# Binding a pocket and its charged rim on a cupin mannose-6-phosphate isomerase

This site asks a binder to satisfy two kinds of chemistry at once: a pocket lined with aromatic side chains and histidines, and a rim carrying both acidic and basic groups. The target is a cupin-superfamily mannose-6-phosphate isomerase from Zetaproteobacteria, possibly one domain of the full protein.

Target sequence: MKIIETERVEPEGLSHDPNIMKRILFHEGELPGSVRFSHALFKPGQRASAHLHEDLHEIFYILVGSGTIVINGERHGIKGGSCIRIDPGEEHELINSGQEDLAVIYFGLEG

Starting 75-residue minibinder: MTVDEALAEIRRLLQEAERELAAGDGQVAFDFEQRASRLMHDVSRDPRLTDGERARFRRESKALMRPVPSELRDL

The binder lays helix 2 along the target loop around H51–E54, while its tail, residues 70–75, reaches into the pocket. All structures and binding outcomes here are predictions drawn from modeled interfaces, not measurements. Each mutant is made from, and compared with, the working design, meaning the best binder so far.

## 1. G26Q/Q27F/E71A/D74N

G26Q/Q27F/E71A/D74N is predicted to bind more weakly than the starting design. Binder D74 normally forms salt bridges with target K22 and R36, which neutral asparagine cannot reproduce. Binder G26, Q27 and E71 lie against target S15 or H16. The mutant has no reliable pose, so the lost charge at 74 is only one possible cause.

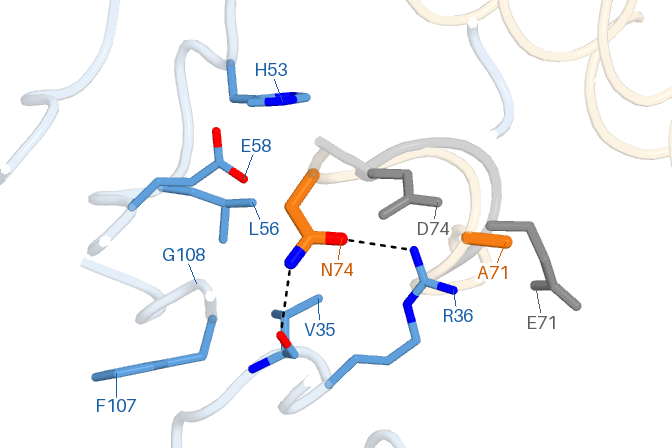
D74N and E71A near target R36, H53 and E58, with old side chains gray, new ones orange and target residues blue. Only one of the repeated predictions is pictured each time, with dashes for its possible hydrogen bonds; a bond that most other predictions lack is treated as absent in the text.

## 2. S70D/R73E/D74E

Predicted affinity falls sharply with S70D/R73E/D74E. In the working design, binder R73 pairs with target D55 and E110, and binder S70 rests against target E28 and R36. The mutant's placement is uncertain, but acids at 70 and 73 would plausibly repel these target carboxylates. D74E keeps its charge while lengthening the side chain.

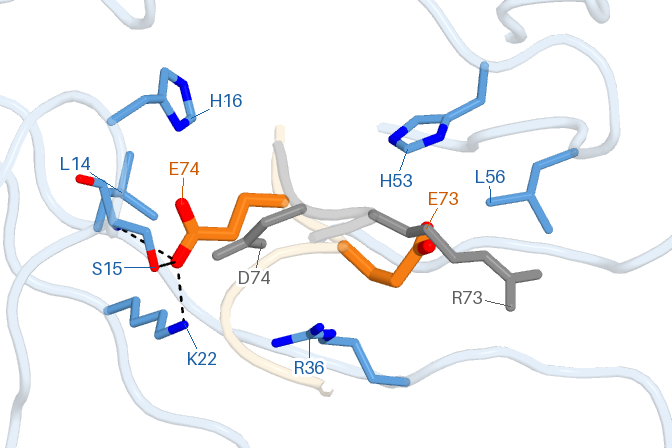
D74E and R73E with target K22, R36, H53 and L56.

## 3. R38K/E71T/L75H

R38K/E71T/L75H is expected to reduce affinity greatly. Binder L75 sits among target F42, F60, L94 and Y106, a hydrophobic lining that probably suits polar histidine poorly. The mutations also alter binder R38, the salt-bridge partner of target E91, and remove the charge at 71. No dependable model separates these effects.

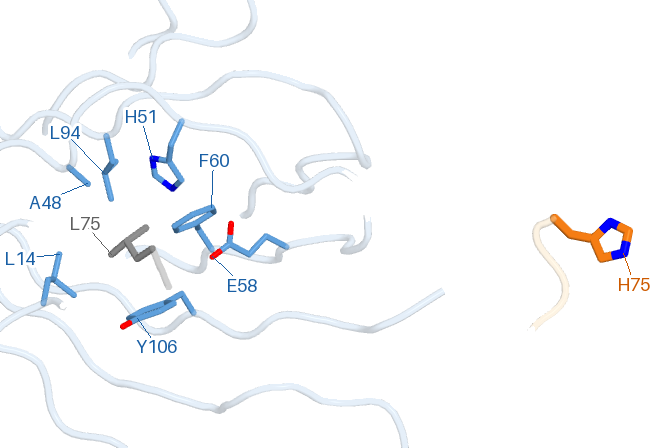
L75H, overlaid on the earlier design's pose, among target F60, L94 and Y106.

## 4. S70A/L75M

S70A/L75M is predicted to bind more tightly and becomes the working design. Binder M75 retains target F42, F60 and Y106, exchanges L94 for A48, and shifts its backbone hydrogen bonding from target H16 to H51, H53, E58 and H92. Flexible, nonpolar methionine may fit the pocket better than branched leucine.

Binder A70 gives up hydrogen bonds to target R36 but makes a backbone bond to target E28. Nearby, binder E71 gains contact with target S15 while approaching the like-charged E12, and binder D74 loses its backbone bond to target H53. Neither mutation can be credited alone.

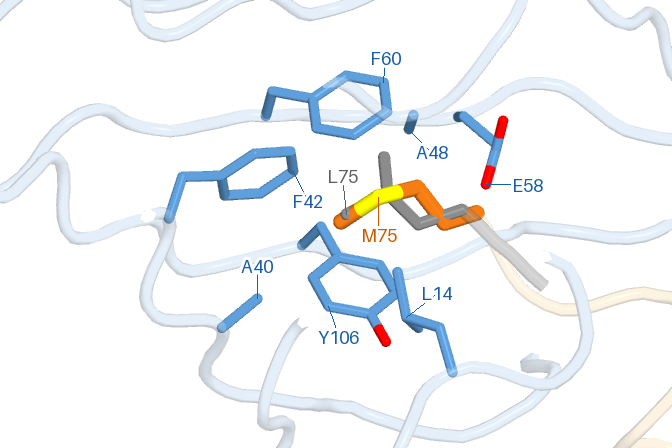
L75M among target F42, A48, F60 and Y106.

## 5. F30H/R73F/D74L

F30H/R73F/D74L is predicted to destabilize the complex severely. Binder F73 and L74 both touch target V35, but the salt bridges from 73 to target D55 and E110, and from 74 to target K22 and R36, disappear. Binder H30 keeps phenylalanine's contacts with target H16 and H51, so the uncharged replacements in the tail are the likelier cause.

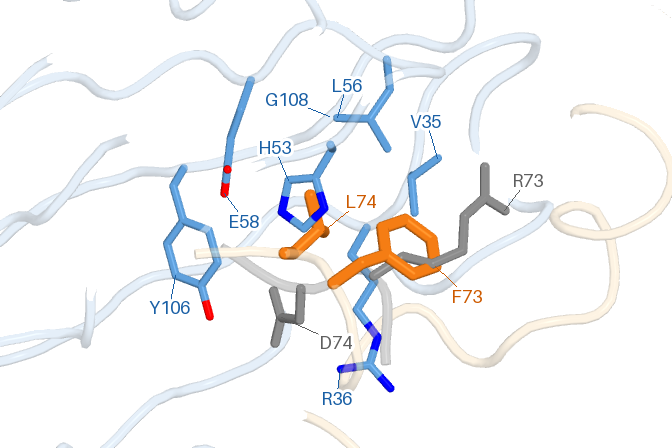
D74L and R73F beside target V35, H53, L56 and E58.

## 6. F30I/S37F/A70G

With F30I/S37F/A70G, predicted affinity falls steeply. The binder loses a ring that lay against target H16 and H51, gains bulk where S37 only grazed target L52 and E54, and loses the methyl group beside target E28 and R36. Crowding or a looser tail could be responsible, although the mutant cannot be placed with confidence.

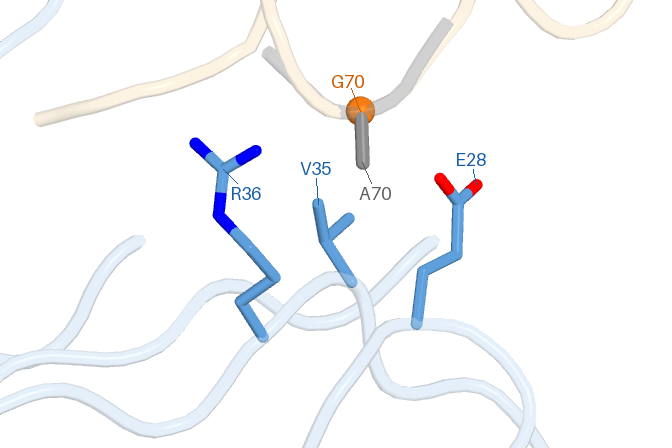
A70G beside target E28, V35 and R36.

## 7. F30H/R38E/S44T/E71K

Much weaker binding is predicted for F30H/R38E/S44T/E71K. Two charge reversals remove salt bridges, from binder 38 to target E91 and from binder 71 to target K22 and R36, which probably explains much of the loss. Binder H30 stays on target H16 while trading H51 for S15, and binder T44, like serine, scarcely reaches target E54.

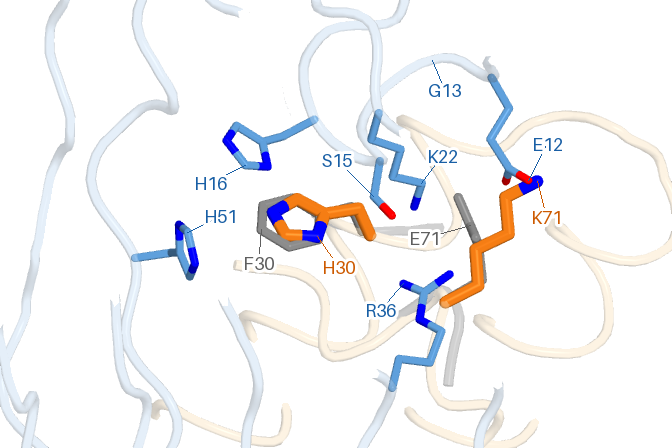
E71K and F30H with target S15, H16, K22 and R36.

## 8. M65N/A70W/M75N

M65N/A70W/M75N is expected to reduce affinity substantially. Short, polar asparagines replace binder M65, which lies on target D55, and binder M75, which occupies the aromatic pocket. Tryptophan adds a large ring near target E28 and R36. An underfilled pocket is a reasonable inference, but there is no trustworthy pose to confirm it.

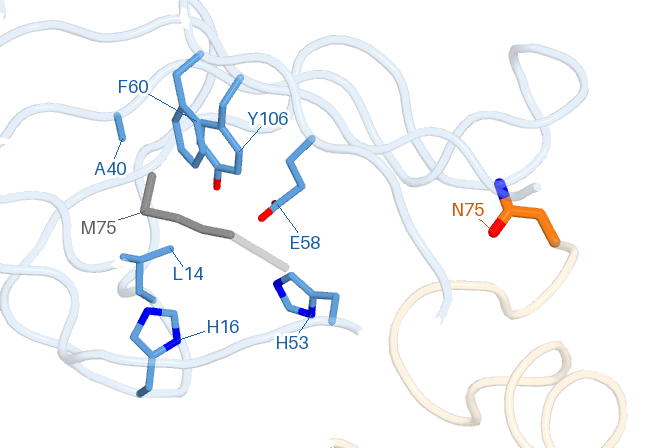
M75N, overlaid on the earlier design's pose, near target E58, F60 and Y106.

## 9. S37Y/H41Y

S37Y/H41Y is predicted to bind far more weakly. Binder H41 hydrogen-bonds to target E54 and touches G89, while binder S37, one helical turn away, brushes target L52 and E54. Tyrosine at 37 may crowd this loop, alone or together with its new neighbor, though the bound geometry is unresolved.

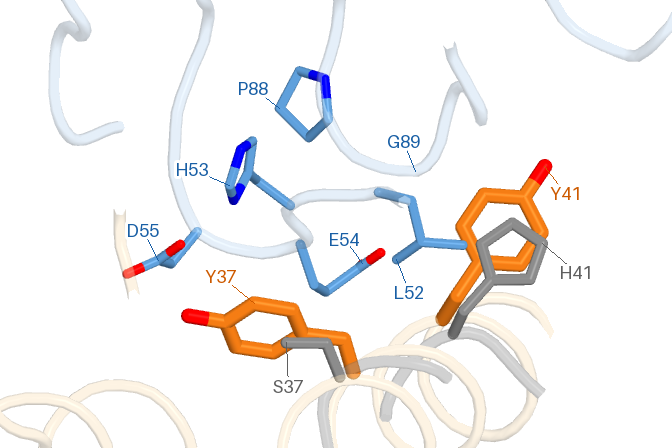
H41Y and S37Y by target L52, E54 and G89.

## 10. I10V/H41Y/R59A/K62R

Predicted affinity rises with I10V/H41Y/R59A/K62R, and all four mutations are carried forward. On binder helix 3, R62 hydrogen-bonds to the backbone of target E54 and lies against D55, whereas lysine made no lasting contact. Binder Y41 keeps target G89 but loses the bond to E54, and binder positions 10 and 59 have no persistent target partner.

Arginine's longer reach may supply the gain, although it is not tested alone. Since Y41 is tolerated here, suspicion in mutant 9 falls on Y37 or the pairing.

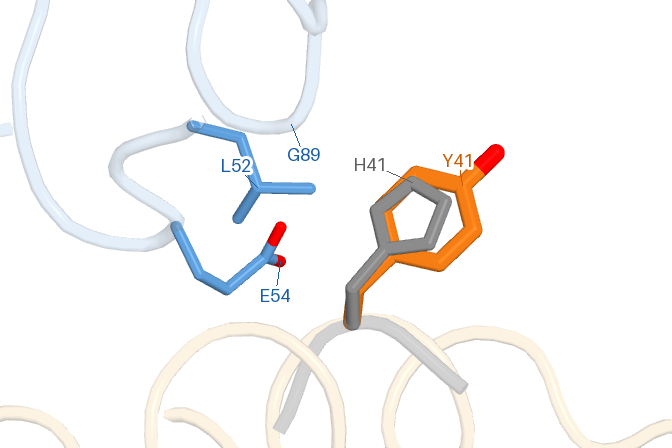
H41Y with target L52, E54 and G89.

## 11. A22D/F30H/Y41H

A22D/F30H/Y41H is predicted to destabilize the complex strongly. Binder F30 contacts target H16 and H51, binder Y41 contacts target G89, and A22, on binder helix 1, has no stable target contact. The mutant yields no convincing pose, and these contacts do not explain so large a loss.

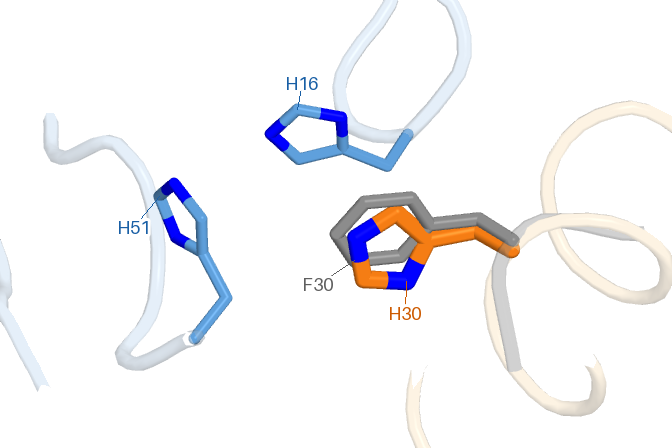
F30H, overlaid on the earlier design's pose, beside target H16 and H51.

## 12. F30H/Q34D/Y41V/E71D

F30H/Q34D/Y41V/E71D brings a large fall in predicted affinity. Binder D34 loses glutamine's hydrogen bond to the target L52 backbone, and binder D71 retains target R36 but loses K22 and S15. Both side chains may simply be too short. Binder V41 touches target L52 instead of G89, and binder R45 loses its salt bridge to target E54. A new hydrogen bond from binder H30 to target H16 apparently cannot compensate.

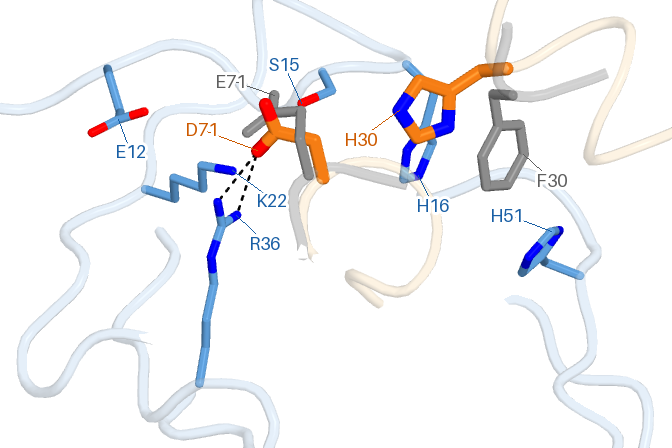
E71D and F30H near target S15, H16, K22 and R36.

## 13. Q34N/R45K

Q34N/R45K is predicted to bind much more weakly. Binder N34 still touches target H51 but no longer bonds to the L52 backbone, and binder K45 does not maintain arginine's salt bridge with target E54. Binder Q27, F30 and S37 pick up contacts without rescuing the mutant. Both mutations preserve chemical class while shortening the side chain, suggesting that reach matters on helix 2.

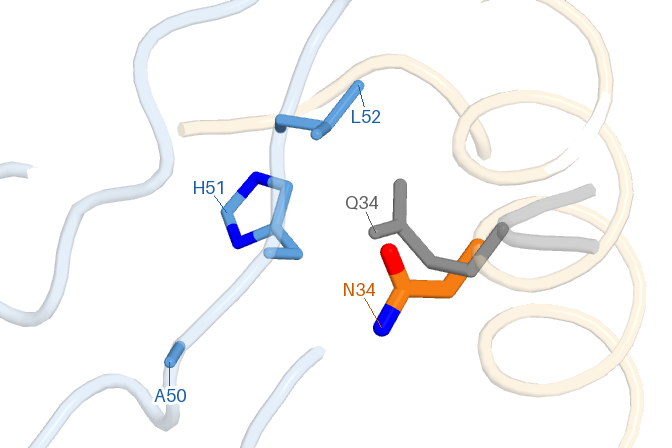
Q34N beside target A50, H51 and L52.

## 14. Y41R/M75E

Y41R/M75E is expected to reduce affinity sharply. Glutamate at binder 75 would bring a charge among target F42, F60 and Y106, close to the acidic E58, probably at a high desolvation cost. Arginine also replaces the binder ring resting on target G89. Without a reliable pose, their shares remain unknown.

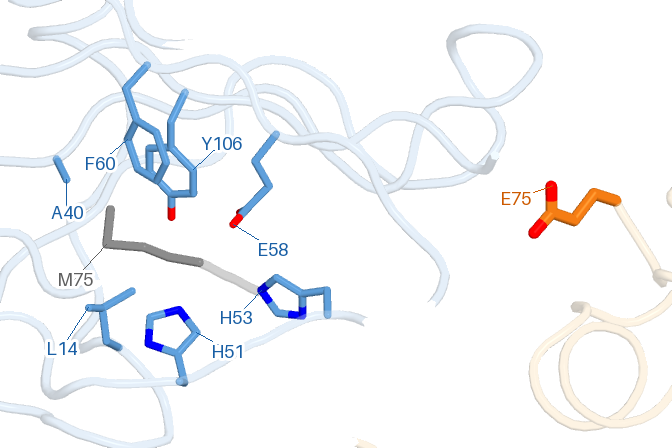
M75E, overlaid on the earlier design's pose, among target E58, F60 and Y106.

## 15. R45P/E71D/R73K/D74H

For R45P/E71D/R73K/D74H, predicted affinity drops greatly. All four original binder residues form salt bridges. Proline removes the partner of target E54 and may distort helix 2, histidine removes an acid facing target K22 and R36, and the mutations at 71 and 73 shorten charged side chains. Any could contribute, as the mutant's position is uncertain.

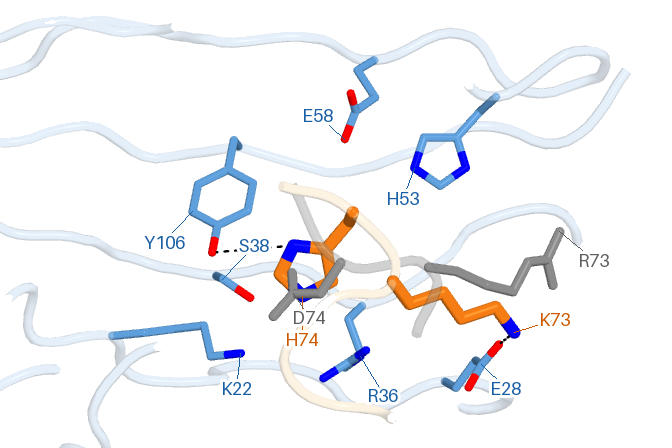
D74H and R73K with target K22, E28, R36 and Y106.

## 16. F30H/Y41H/P67G

F30H/Y41H/P67G is predicted to stabilize the complex and becomes the working design. Binder H41 restores the hydrogen bond to target E54, while binder H30 keeps target H16 but loses H51. Binder 67 has no steady target contact before or after, yet the tail adjusts: D74 takes over target L14 from M75, whose backbone bond moves from target H51 to H16.

Mutant 11 has the same two histidines with A22D instead of P67G. Glycine may help the tail settle, D22 may be harmful, or both.

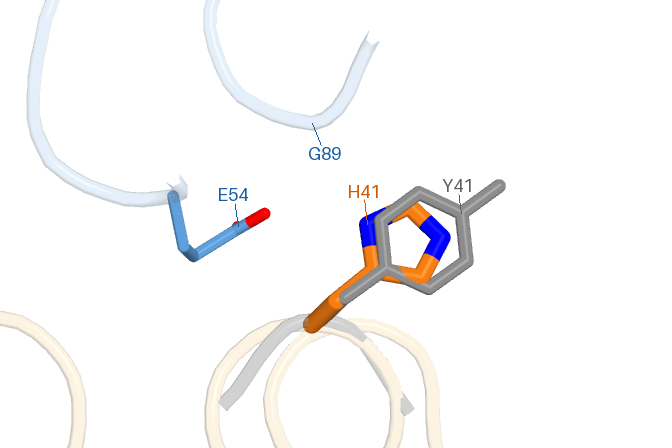
Y41H beside target E54 and G89.

## The final design and what the target favors

Mutant 16 is the best overall and is predicted to bind far more tightly than the start. Its net mutations are I10V/F30H/R59A/K62R/P67G/S70A/L75M.

Final sequence: MTVDEALAEVRRLLQEAERELAAGDGQVAHDFEQRASRLMHDVSRDPRLTDGERARFRAESRALMRGVPAELRDM

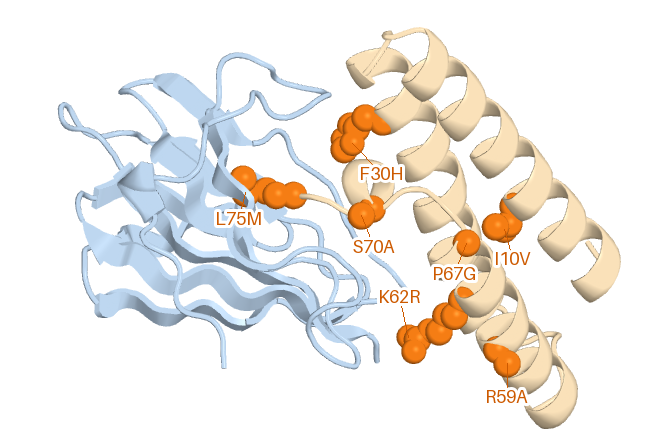
The final complex, with the target pale blue, the binder pale orange and side chains that differ from the start as orange spheres.

The predictions favor a binder tail that ends in a flexible hydrophobic residue, M75, against target F42, A48, F60 and Y106. Matched charges lead up to it: binder E71 and D74 face target K22 and R36, and binder R73 faces target D55 and E110. Glycine at 67 and alanine at 70 accompany the best arrangement.

On the helices, the predictions favor polar side chains long enough to reach their partners: binder Q34 to the target L52 backbone, R38 to target E91, and H41, R45 and R62 to target E54. Depending on context, binder position 30 accepts phenylalanine or histidine, and 41 histidine or tyrosine.

The predictions disfavor polar or charged residues at binder 75, lost or reversed interface charges, shortening at 34, 45 or 71, and bulky rings at 37 or 70. Because every mutant combines mutations, each of these single-position preferences remains an inference.